A nanobody approaching this site on the TusA family sulfurtransferase from Paracoccaceae faced a mixed surface: an N-terminal loop and strand rich in aromatic and polar groups, bordered by hydrophobic side chains and glutamates. Covering such groups costs them their contact with water, which a binder has to repay. All structures and binding outcomes here were computed, not measured.

Target: MLYDHHLDVKGALCPIPVIKAKKVLAKMSNGQRLLVETSDPVAQLDIPHMCQQFGFTLLEVEEVGGGHTFLVQK

Starting nanobody: QVKLEESGGGLVQAGRSLRLSCAASEHLDSLQDMGWFRQAPGKERESVAVIIISRDRPSYADSVKGRFTISRDNAKKTLYLQMNSLKPEDTAVYYCAAIEGGYTPFSSWGQGTQVTVSS

The two are predicted to dock like this:
């Protein structure tokens, strides 16, 4: 799926991926998509939780290269 | 900021092929992402194809899947878009764009190259 923003947080550990994803999403226009690349296993819990808490839509989760990517729509 | 320059646009007959080039002022491996976008008259600009440079991982719009292929030549600092089986609906100005390292939006843009597909 296509994206408008890409946040690469491979190598970052909880809570850094969520903190940075929130900052980017706050600056995005509604309907825009953020691709979040993570390697921290905790992101599989934290990113979906962030989406539920703030009303973002989690469109896709994919396992890639020992980590996960999350496609988030604002 | 990276400079991007598109070339290879033109007038082509429907069903034919065209290859676009995007020359970058920096090595492509210094960029996080690159992509091709297009804008038809009276429409908003849309994503066509994007690639994560470090993974060599492309993604395509549904309307171009199986017809368009993104590729690159690192030695020439050039991104390509191979456009096969062109349709009149593909008529647009095509833009090359990049996400520089440490950024998240596509913020570096070329000037565009016109592609016109006749029936």
């Amino acid at each position: 799926m296509l994206y408008d923003h890409h946040l690469d947080v491979k190598g970052a550990l909880c809570p850094i991926p969520v903190i940075k994803a929130k900052k980017v999403l706050a600056k995005m226009s509604n309907g825009q998509r953020l691709l979040v690349e993570t390697s921290d296993p905790v992101a599989q819990l934290d990113i979906p939780h962030m989406c539920q808490q703030f009303g973002f839509t989690l469109l896709e989760v994919e396992e890639v290269g020992g980590g996960h990517t999350f496609l988030v729509q604002k | 900021q990276v400079k991007l320059e598109e070339s290879g646009g033109g007038l082509v007959q429907a069903g034919r092929s065209l290859r676009l080039s995007c020359a970058a002022s920096e090595h492509l491996d210094s960029l996080q992402d690159m992509g091709w976008f297009r804008q038809a008259p009276g429409k908003e600009r849309e994503s066509v194809a994007v690639i994560i440079i470090s993974r060599d991982r492309p993604s395509y719009a549904d309307s171009v899947k199986g017809r368009f292929t993104i590729s690159r030549d690192n030695a020439k600092k050039t991104l390509y878009l191979q456009m096969n089986s062109l349709k009149p609906e593909d008529t647009a100005v095509y833009y090359c764009a990049a996400i520089e390292g440490g950024y998240t939006p596509f913020s570096s843009w070329g000037q565009g190259t016109q592609v016109t597909v006749s029936s």

Numbering is sequential along each chain, and every substitution was in the binder. Initially, the binder's CDR1 hydrogen-bonded to target Tyr3 and His6, CDR2 reached Glu37 and Glu62, and CDR3 lay along Tyr3 to Leu7.

## Step 1: Positions 51 and 59

With proline in place of Ile51 and lysine in place of Ser59, the predicted effect on affinity was severely detrimental. These CDR2 residues had only grazed the target, Ile51 at Tyr3 and Ser59 at Met1 and Leu2. The variant had no reliable pose. Proline may have distorted the backbone, but the substitutions could not be separated.

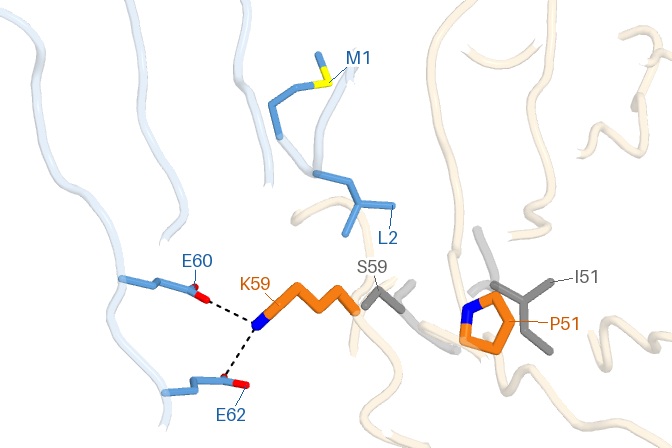
Pro51 and Lys59 with target Met1, Leu2, Glu60 and Glu62; old side chains are gray, new ones orange and target residues blue. Throughout, dashed lines are the polar contacts of just the one model drawn; only those that persist from model to model count as bonds in the text.

## Step 2: Position 104

As for valine in place of Thr104, the binder ended up binding far worse in the model. This CDR3 threonine had made a backbone-to-backbone hydrogen bond with target His6 and packed against His6, Leu7 and Val24. Valine has nearly the same shape, so the loss of a credible pose suggested a role for the hydroxyl.

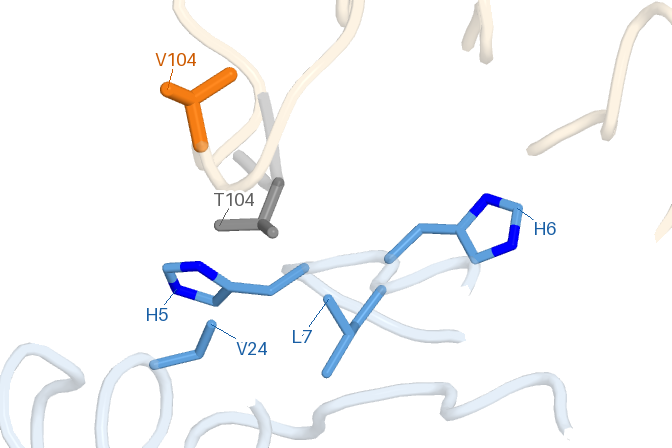
Val104 with target His5, His6, Leu7 and Val24.

## Step 3: Positions 33 and 57

A variant with phenylalanine in place of Asp33 and histidine in place of Arg57 was set against the working design, and its predicted binding was far inferior. Asp33, in CDR1, had hydrogen-bonded to target Tyr3 and His6, while Arg57, in CDR2, had formed a salt bridge with Glu62. Either change could have cost the variant its settled pose.

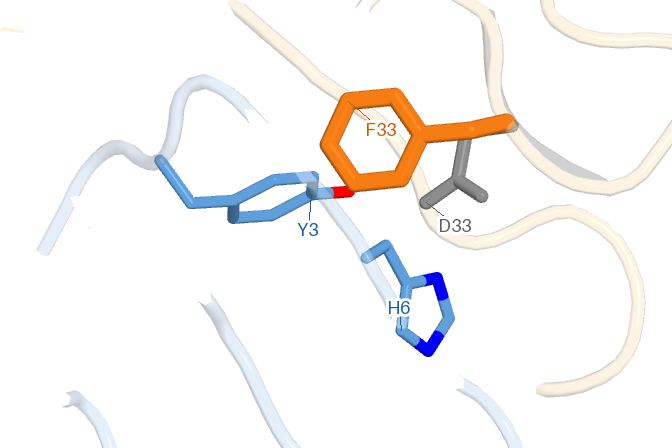
Phe33, overlaid on the earlier pose, with target Tyr3 and His6.

## Step 4: Positions 51 and 106

Asparagine in place of Ile51 and arginine in place of Phe106 rendered the modelled binder much less sticky. Phe106, in CDR3, had rested against target Tyr3. Both substitutions made hydrophobic positions polar, and no dependable complex emerged to distinguish their effects.

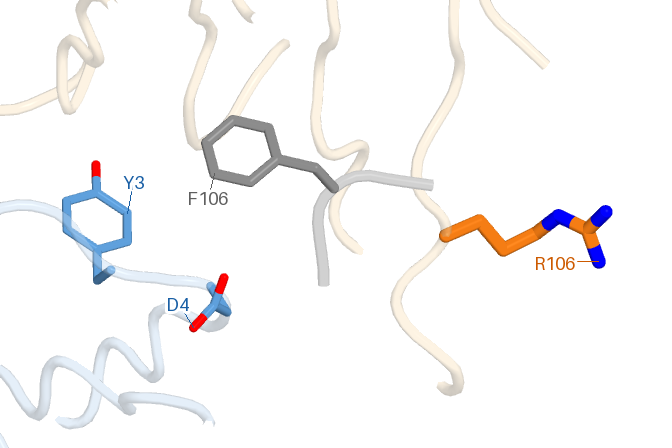
Arg106, overlaid on the earlier pose, with target Tyr3 and Asp4.

## Step 5: Positions 104 and 106

For tryptophan in place of Thr104 and histidine in place of Phe106, the result was a sharp deterioration in predicted binding. The variant could not be placed with confidence. Tryptophan may have crowded target His6, Leu7 and Val24, or the more polar histidine may have suited Tyr3 poorly.

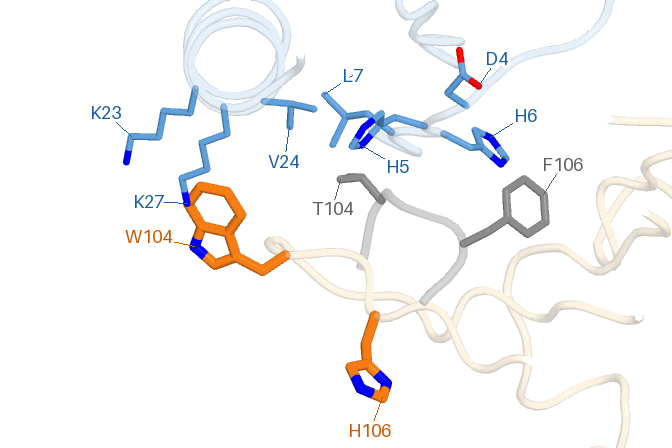
Trp104 and His106, overlaid on the earlier pose, with target Asp4 to Leu7 and Val24.

## Step 6: Position 51

With valine in place of Ile51, computed affinity fell. Both residues merely brushed target Tyr3, so the contacts offered no explanation. The shorter chain may have supported CDR2 less well from within the nanobody.

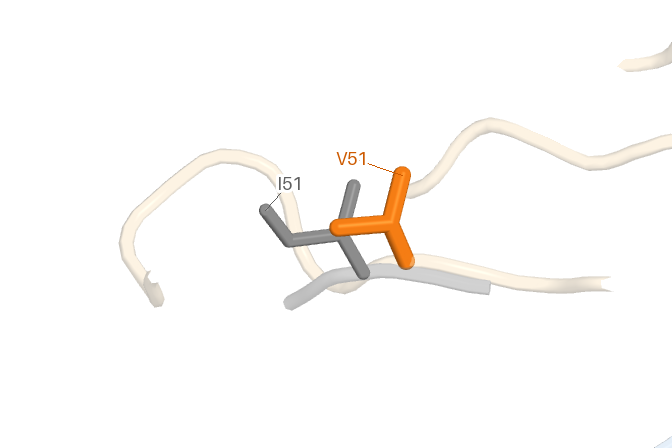
Valine in place of Ile51, with no target residue near enough to draw.

## Step 7: Position 51

The predicted effect of lysine in place of Ile51 was detrimental. Contact with target Tyr3 stayed marginal, although binder Ser59 gained a hydrogen bond to the backbone of Met1. A charge was perhaps unwelcome where a hydrophobic chain had packed.

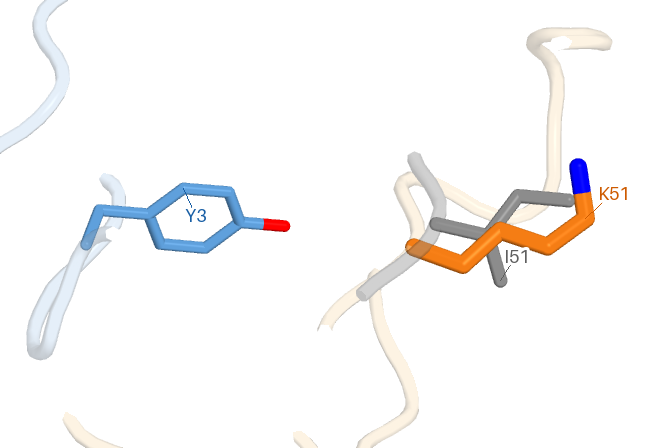
Lys51 with target Tyr3.

## Step 8: Position 104

As for proline in place of Thr104, the binder was predicted to bind worse. Proline kept the backbone bond to target His6 and the packing on Leu7 and Val24, but no longer packed on His6. Binder Ile52 and Ser59 gained contacts with Tyr3 and Leu2, respectively. The missing hydroxyl may again have mattered, though the contacts did not explain why proline fared better than valine. The starting sequence remained the working design.

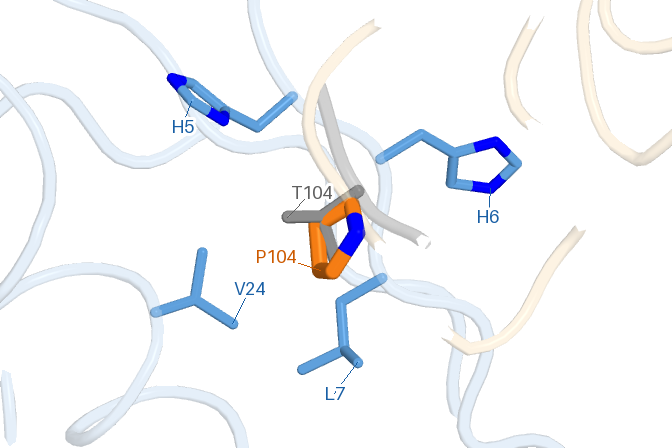
Pro104 with target His5, His6, Leu7 and Val24.

## Step 9: Position 33

The variant with serine in place of Asp33 proved superior in predicted binding. Serine preserved the hydrogen bonds to target Tyr3 and His6 while giving up packing on His6, which also lost its packing with binder Ile52 and a hydrogen bond with Gln32. In exchange, the binder's Ile51 backbone bonded to Tyr3, Ile52 packed on Tyr3, and Ser59 bonded to the Met1 backbone. A smaller, neutral side chain apparently let CDR2 settle against the target's N-terminus. Ser33 was carried forward.

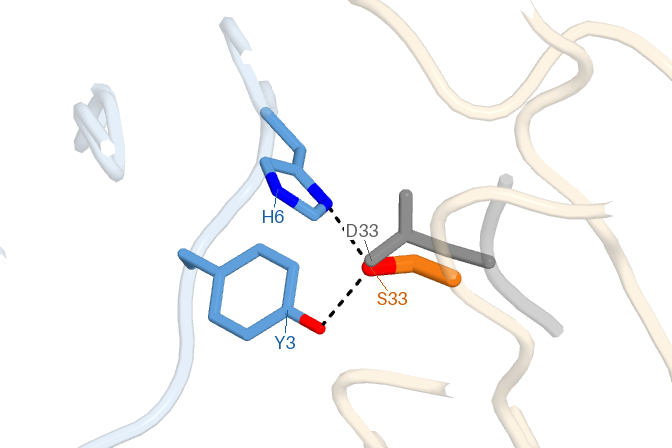
Ser33 with target Tyr3 and His6.

## Step 10: Position 51

Leucine in place of Ile51 left the modelled binder no more or less sticky. The backbone hydrogen bond to target Tyr3 persisted. Taken with the valine and lysine results, this suggested a need for a fairly large aliphatic side chain. Ile51 stayed.

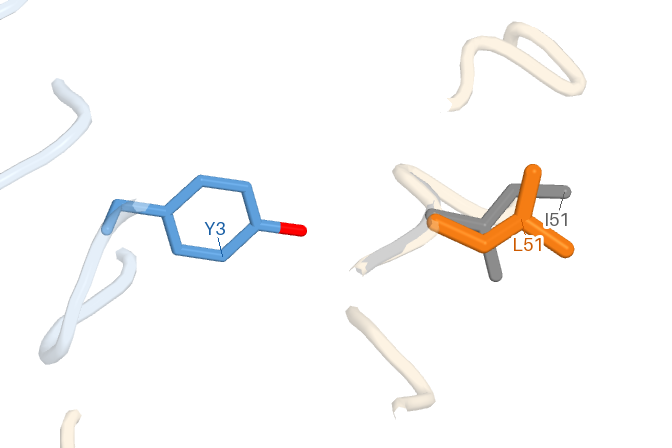
Leu51 with target Tyr3.

## Step 11: Positions 101 and 103

With arginine in place of Gly101 and glycine in place of Tyr103, predicted binding improved. In CDR3, position 101 made no lasting target contact before or after, and position 103 only skimmed His6. Elsewhere, binder Gln32 gained packing on target Asp8 and Ser59 on Leu2, while Pro105 eased away from His5. The benefit was probably indirect, perhaps through loop shape, and could not be assigned to either substitution. Both joined the working design.

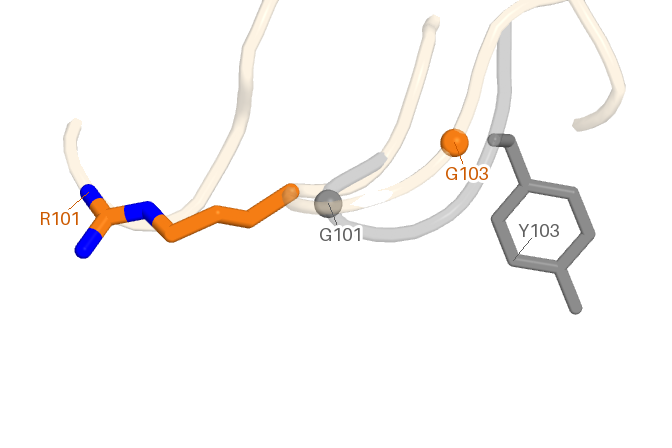
Arg101 and Gly103, with no target residue near enough to draw.

## Step 12: Position 105

For threonine in place of Pro105, computed affinity rose. Proline had by then scarcely reached target His5, whereas threonine both packed against it and hydrogen-bonded to it. Satisfying this polar residue plausibly outweighed the packing that neighboring Thr104 lost with target His6 and Leu7. Thr105 was retained.

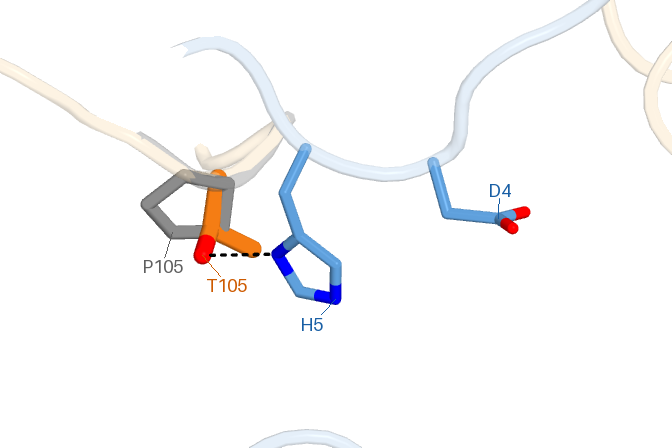
Thr105 with target Asp4 and His5.

## Step 13: Positions 57 and 107

No effect on affinity was expected from lysine in place of Arg57 together with aspartate in place of Ser107. Arginine had been bridging target Glu60 and Glu62, while lysine reached only Glu62. Position 107 held no steady contact in either form. The second salt bridge seemed dispensable, and the pair was not adopted.

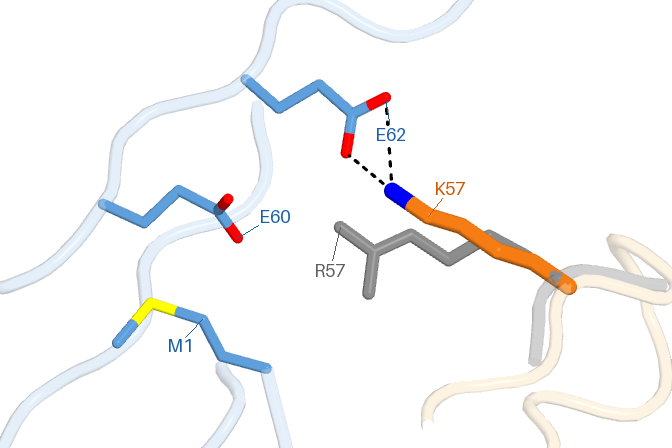
Lys57 with target Met1, Glu60 and Glu62.

## Step 14: Position 106

As for glutamate in place of Phe106, modelled binding ended up far worse. The ring had packed against target Tyr3 and Asp4, and without it no trustworthy pose remained. Glutamate removed aromatic surface and probably brought like charges together at Asp4. Its effect alone suggested that changing Phe106 had also contributed in steps 4 and 5.

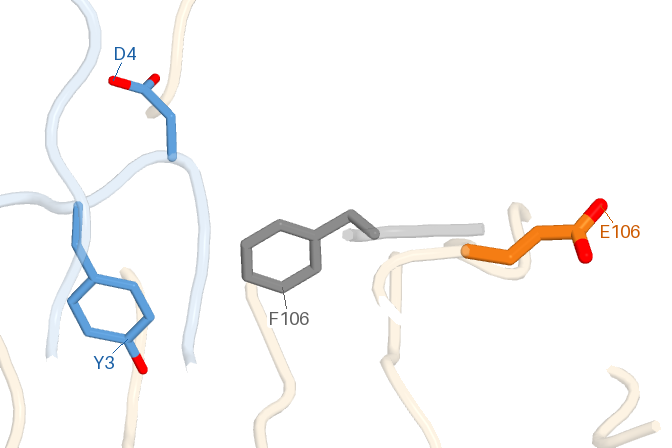
Glu106, overlaid on the earlier pose, with target Tyr3 and Asp4.

## Step 15: Position 33

The variant with aspartate in place of Ser33 was inferior to the working design in predicted binding. Aspartate still hydrogen-bonded to target Tyr3 and His6, and the original contacts around His6 and Leu7 returned. However, binder Ile51 and Ile52 lost their backbone bonds to Tyr3, and Gln32 left Asp8. This reversal supported the idea that serine helped CDR2 approach, so Ser33 stayed.

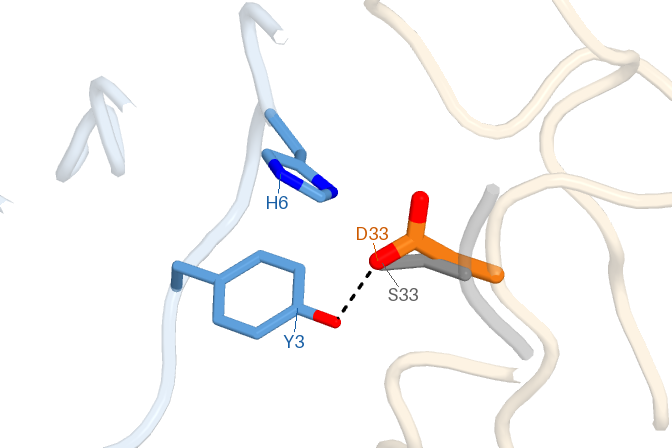
Asp33 with target Tyr3 and His6.

## Step 16: Position 105

Asparagine in place of Thr105 left predicted stickiness essentially unchanged. It kept the hydrogen bond to target His5 without the packing, while binder Thr104 regained contact with Leu7. The hydrogen bond thus appeared to be the useful feature. Thr105 remained.

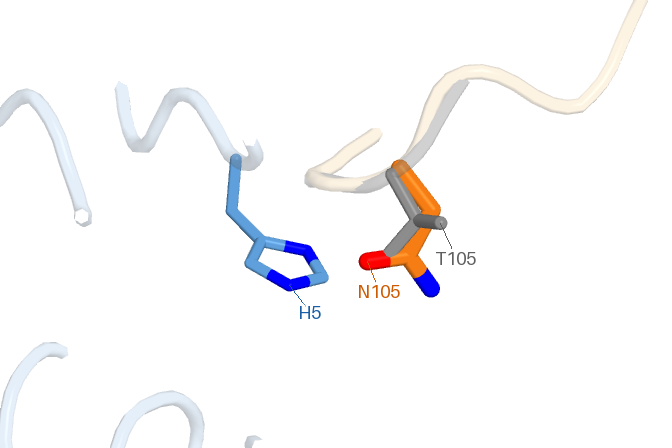
Asn105 with target His5.

## Step 17: Positions 57 and 59

With tyrosine in place of Arg57 and isoleucine in place of Ser59, predicted binding held steady. Tyrosine only grazed target Glu62, abandoning both salt bridges. Isoleucine gave up the hydrogen bond to Met1 but extended its packing from Met1 and Leu2 to Tyr3, while binder Ile52 lost its backbone bond to Tyr3. Hydrophobic contact may have offset the polar losses, or those bonds may have mattered little. Neither substitution was kept.

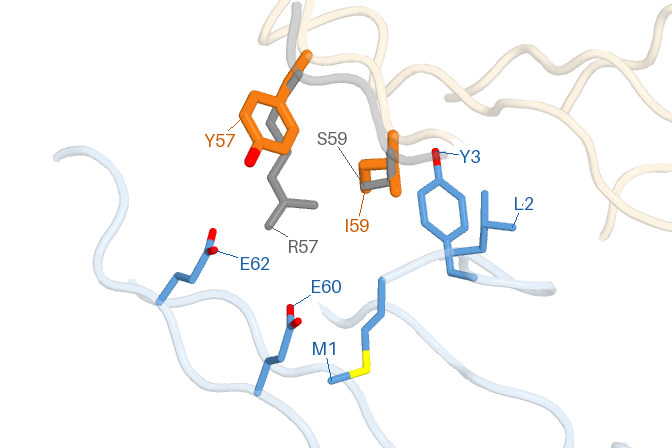
Tyr57 and Ile59 with target Met1, Leu2, Tyr3, Glu60 and Glu62.

## Step 18: Positions 57 and 106

For leucine in place of both Arg57 and Phe106, computed affinity fell steeply, and no convincing pose was found. Because the salt bridges to target Glu60 and Glu62 had been expendable in step 17, losing the ring against Tyr3 and Asp4 was the likelier cause, though this was not isolated.

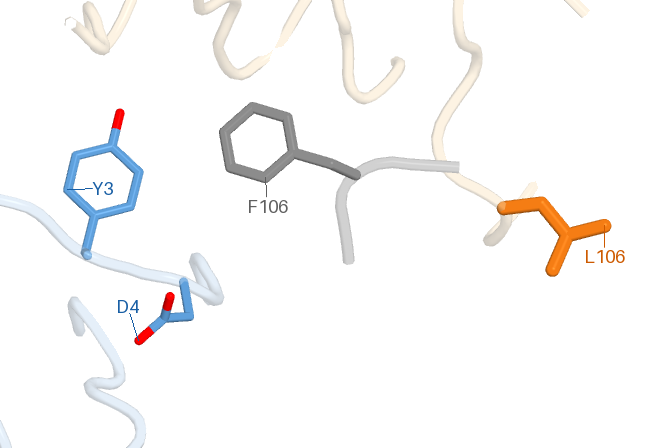
Leu106, overlaid on the earlier pose, with target Tyr3 and Asp4.

## Step 19: Position 104

Serine in place of Thr104 had no appreciable effect on predicted affinity. It maintained the backbone bond to target His6 and the packing on Val24, and binder Ile52 regained contact with His6. Threonine's methyl group therefore seemed less important than its hydroxyl. Thr104 was kept.

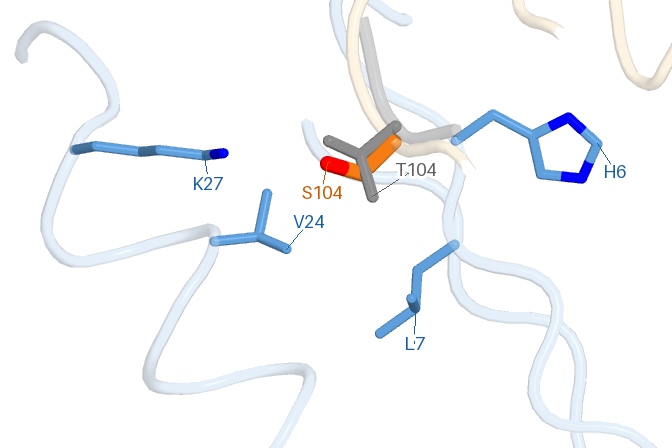
Ser104 with target His6, Leu7, Val24 and Lys27.

## What the predictions favored

The best design carried Ser33, Arg101, Gly103 and Thr105. It had a confidently modelled interface and was predicted to bind far better than the starting nanobody.

Final nanobody: QVKLEESGGGLVQAGRSLRLSCAASEHLDSLQSMGWFRQAPGKERESVAVIIISRDRPSYADSVKGRFTISRDNAKKTLYLQMNSLKPEDTAVYYCAAIERGGTTFSSWGQGTQVTVSS

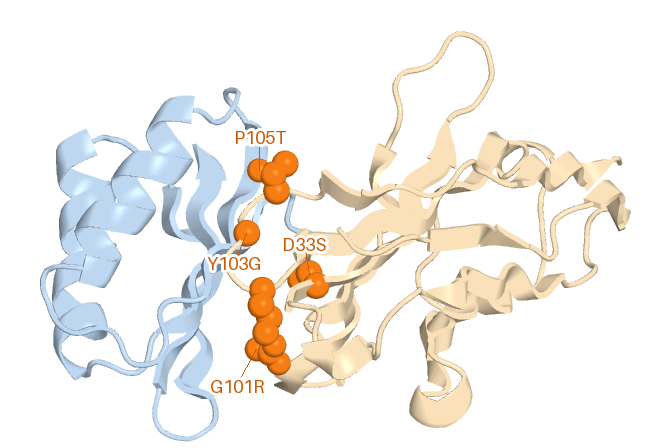
The final complex, with the target pale blue, the binder pale orange and the changed side chains as orange spheres.

The interface centered on target Tyr3, His5 and His6. The predictions favored phenylalanine at binder position 106 against Tyr3, serine at 33 bonding to Tyr3 and His6, and a small hydroxyl-bearing residue at 104, whose backbone paired with His6. Position 105 did best with a neutral hydrogen-bonding partner for His5, and position 51 with isoleucine or leucine. Arg101 and Gly103 were favored as a pair, while positions 57 and 59 allowed some latitude.

The predictions argued against aspartate at 33, valine or lysine at 51, valine or proline at 104, and replacing Phe106, most clearly with an acid.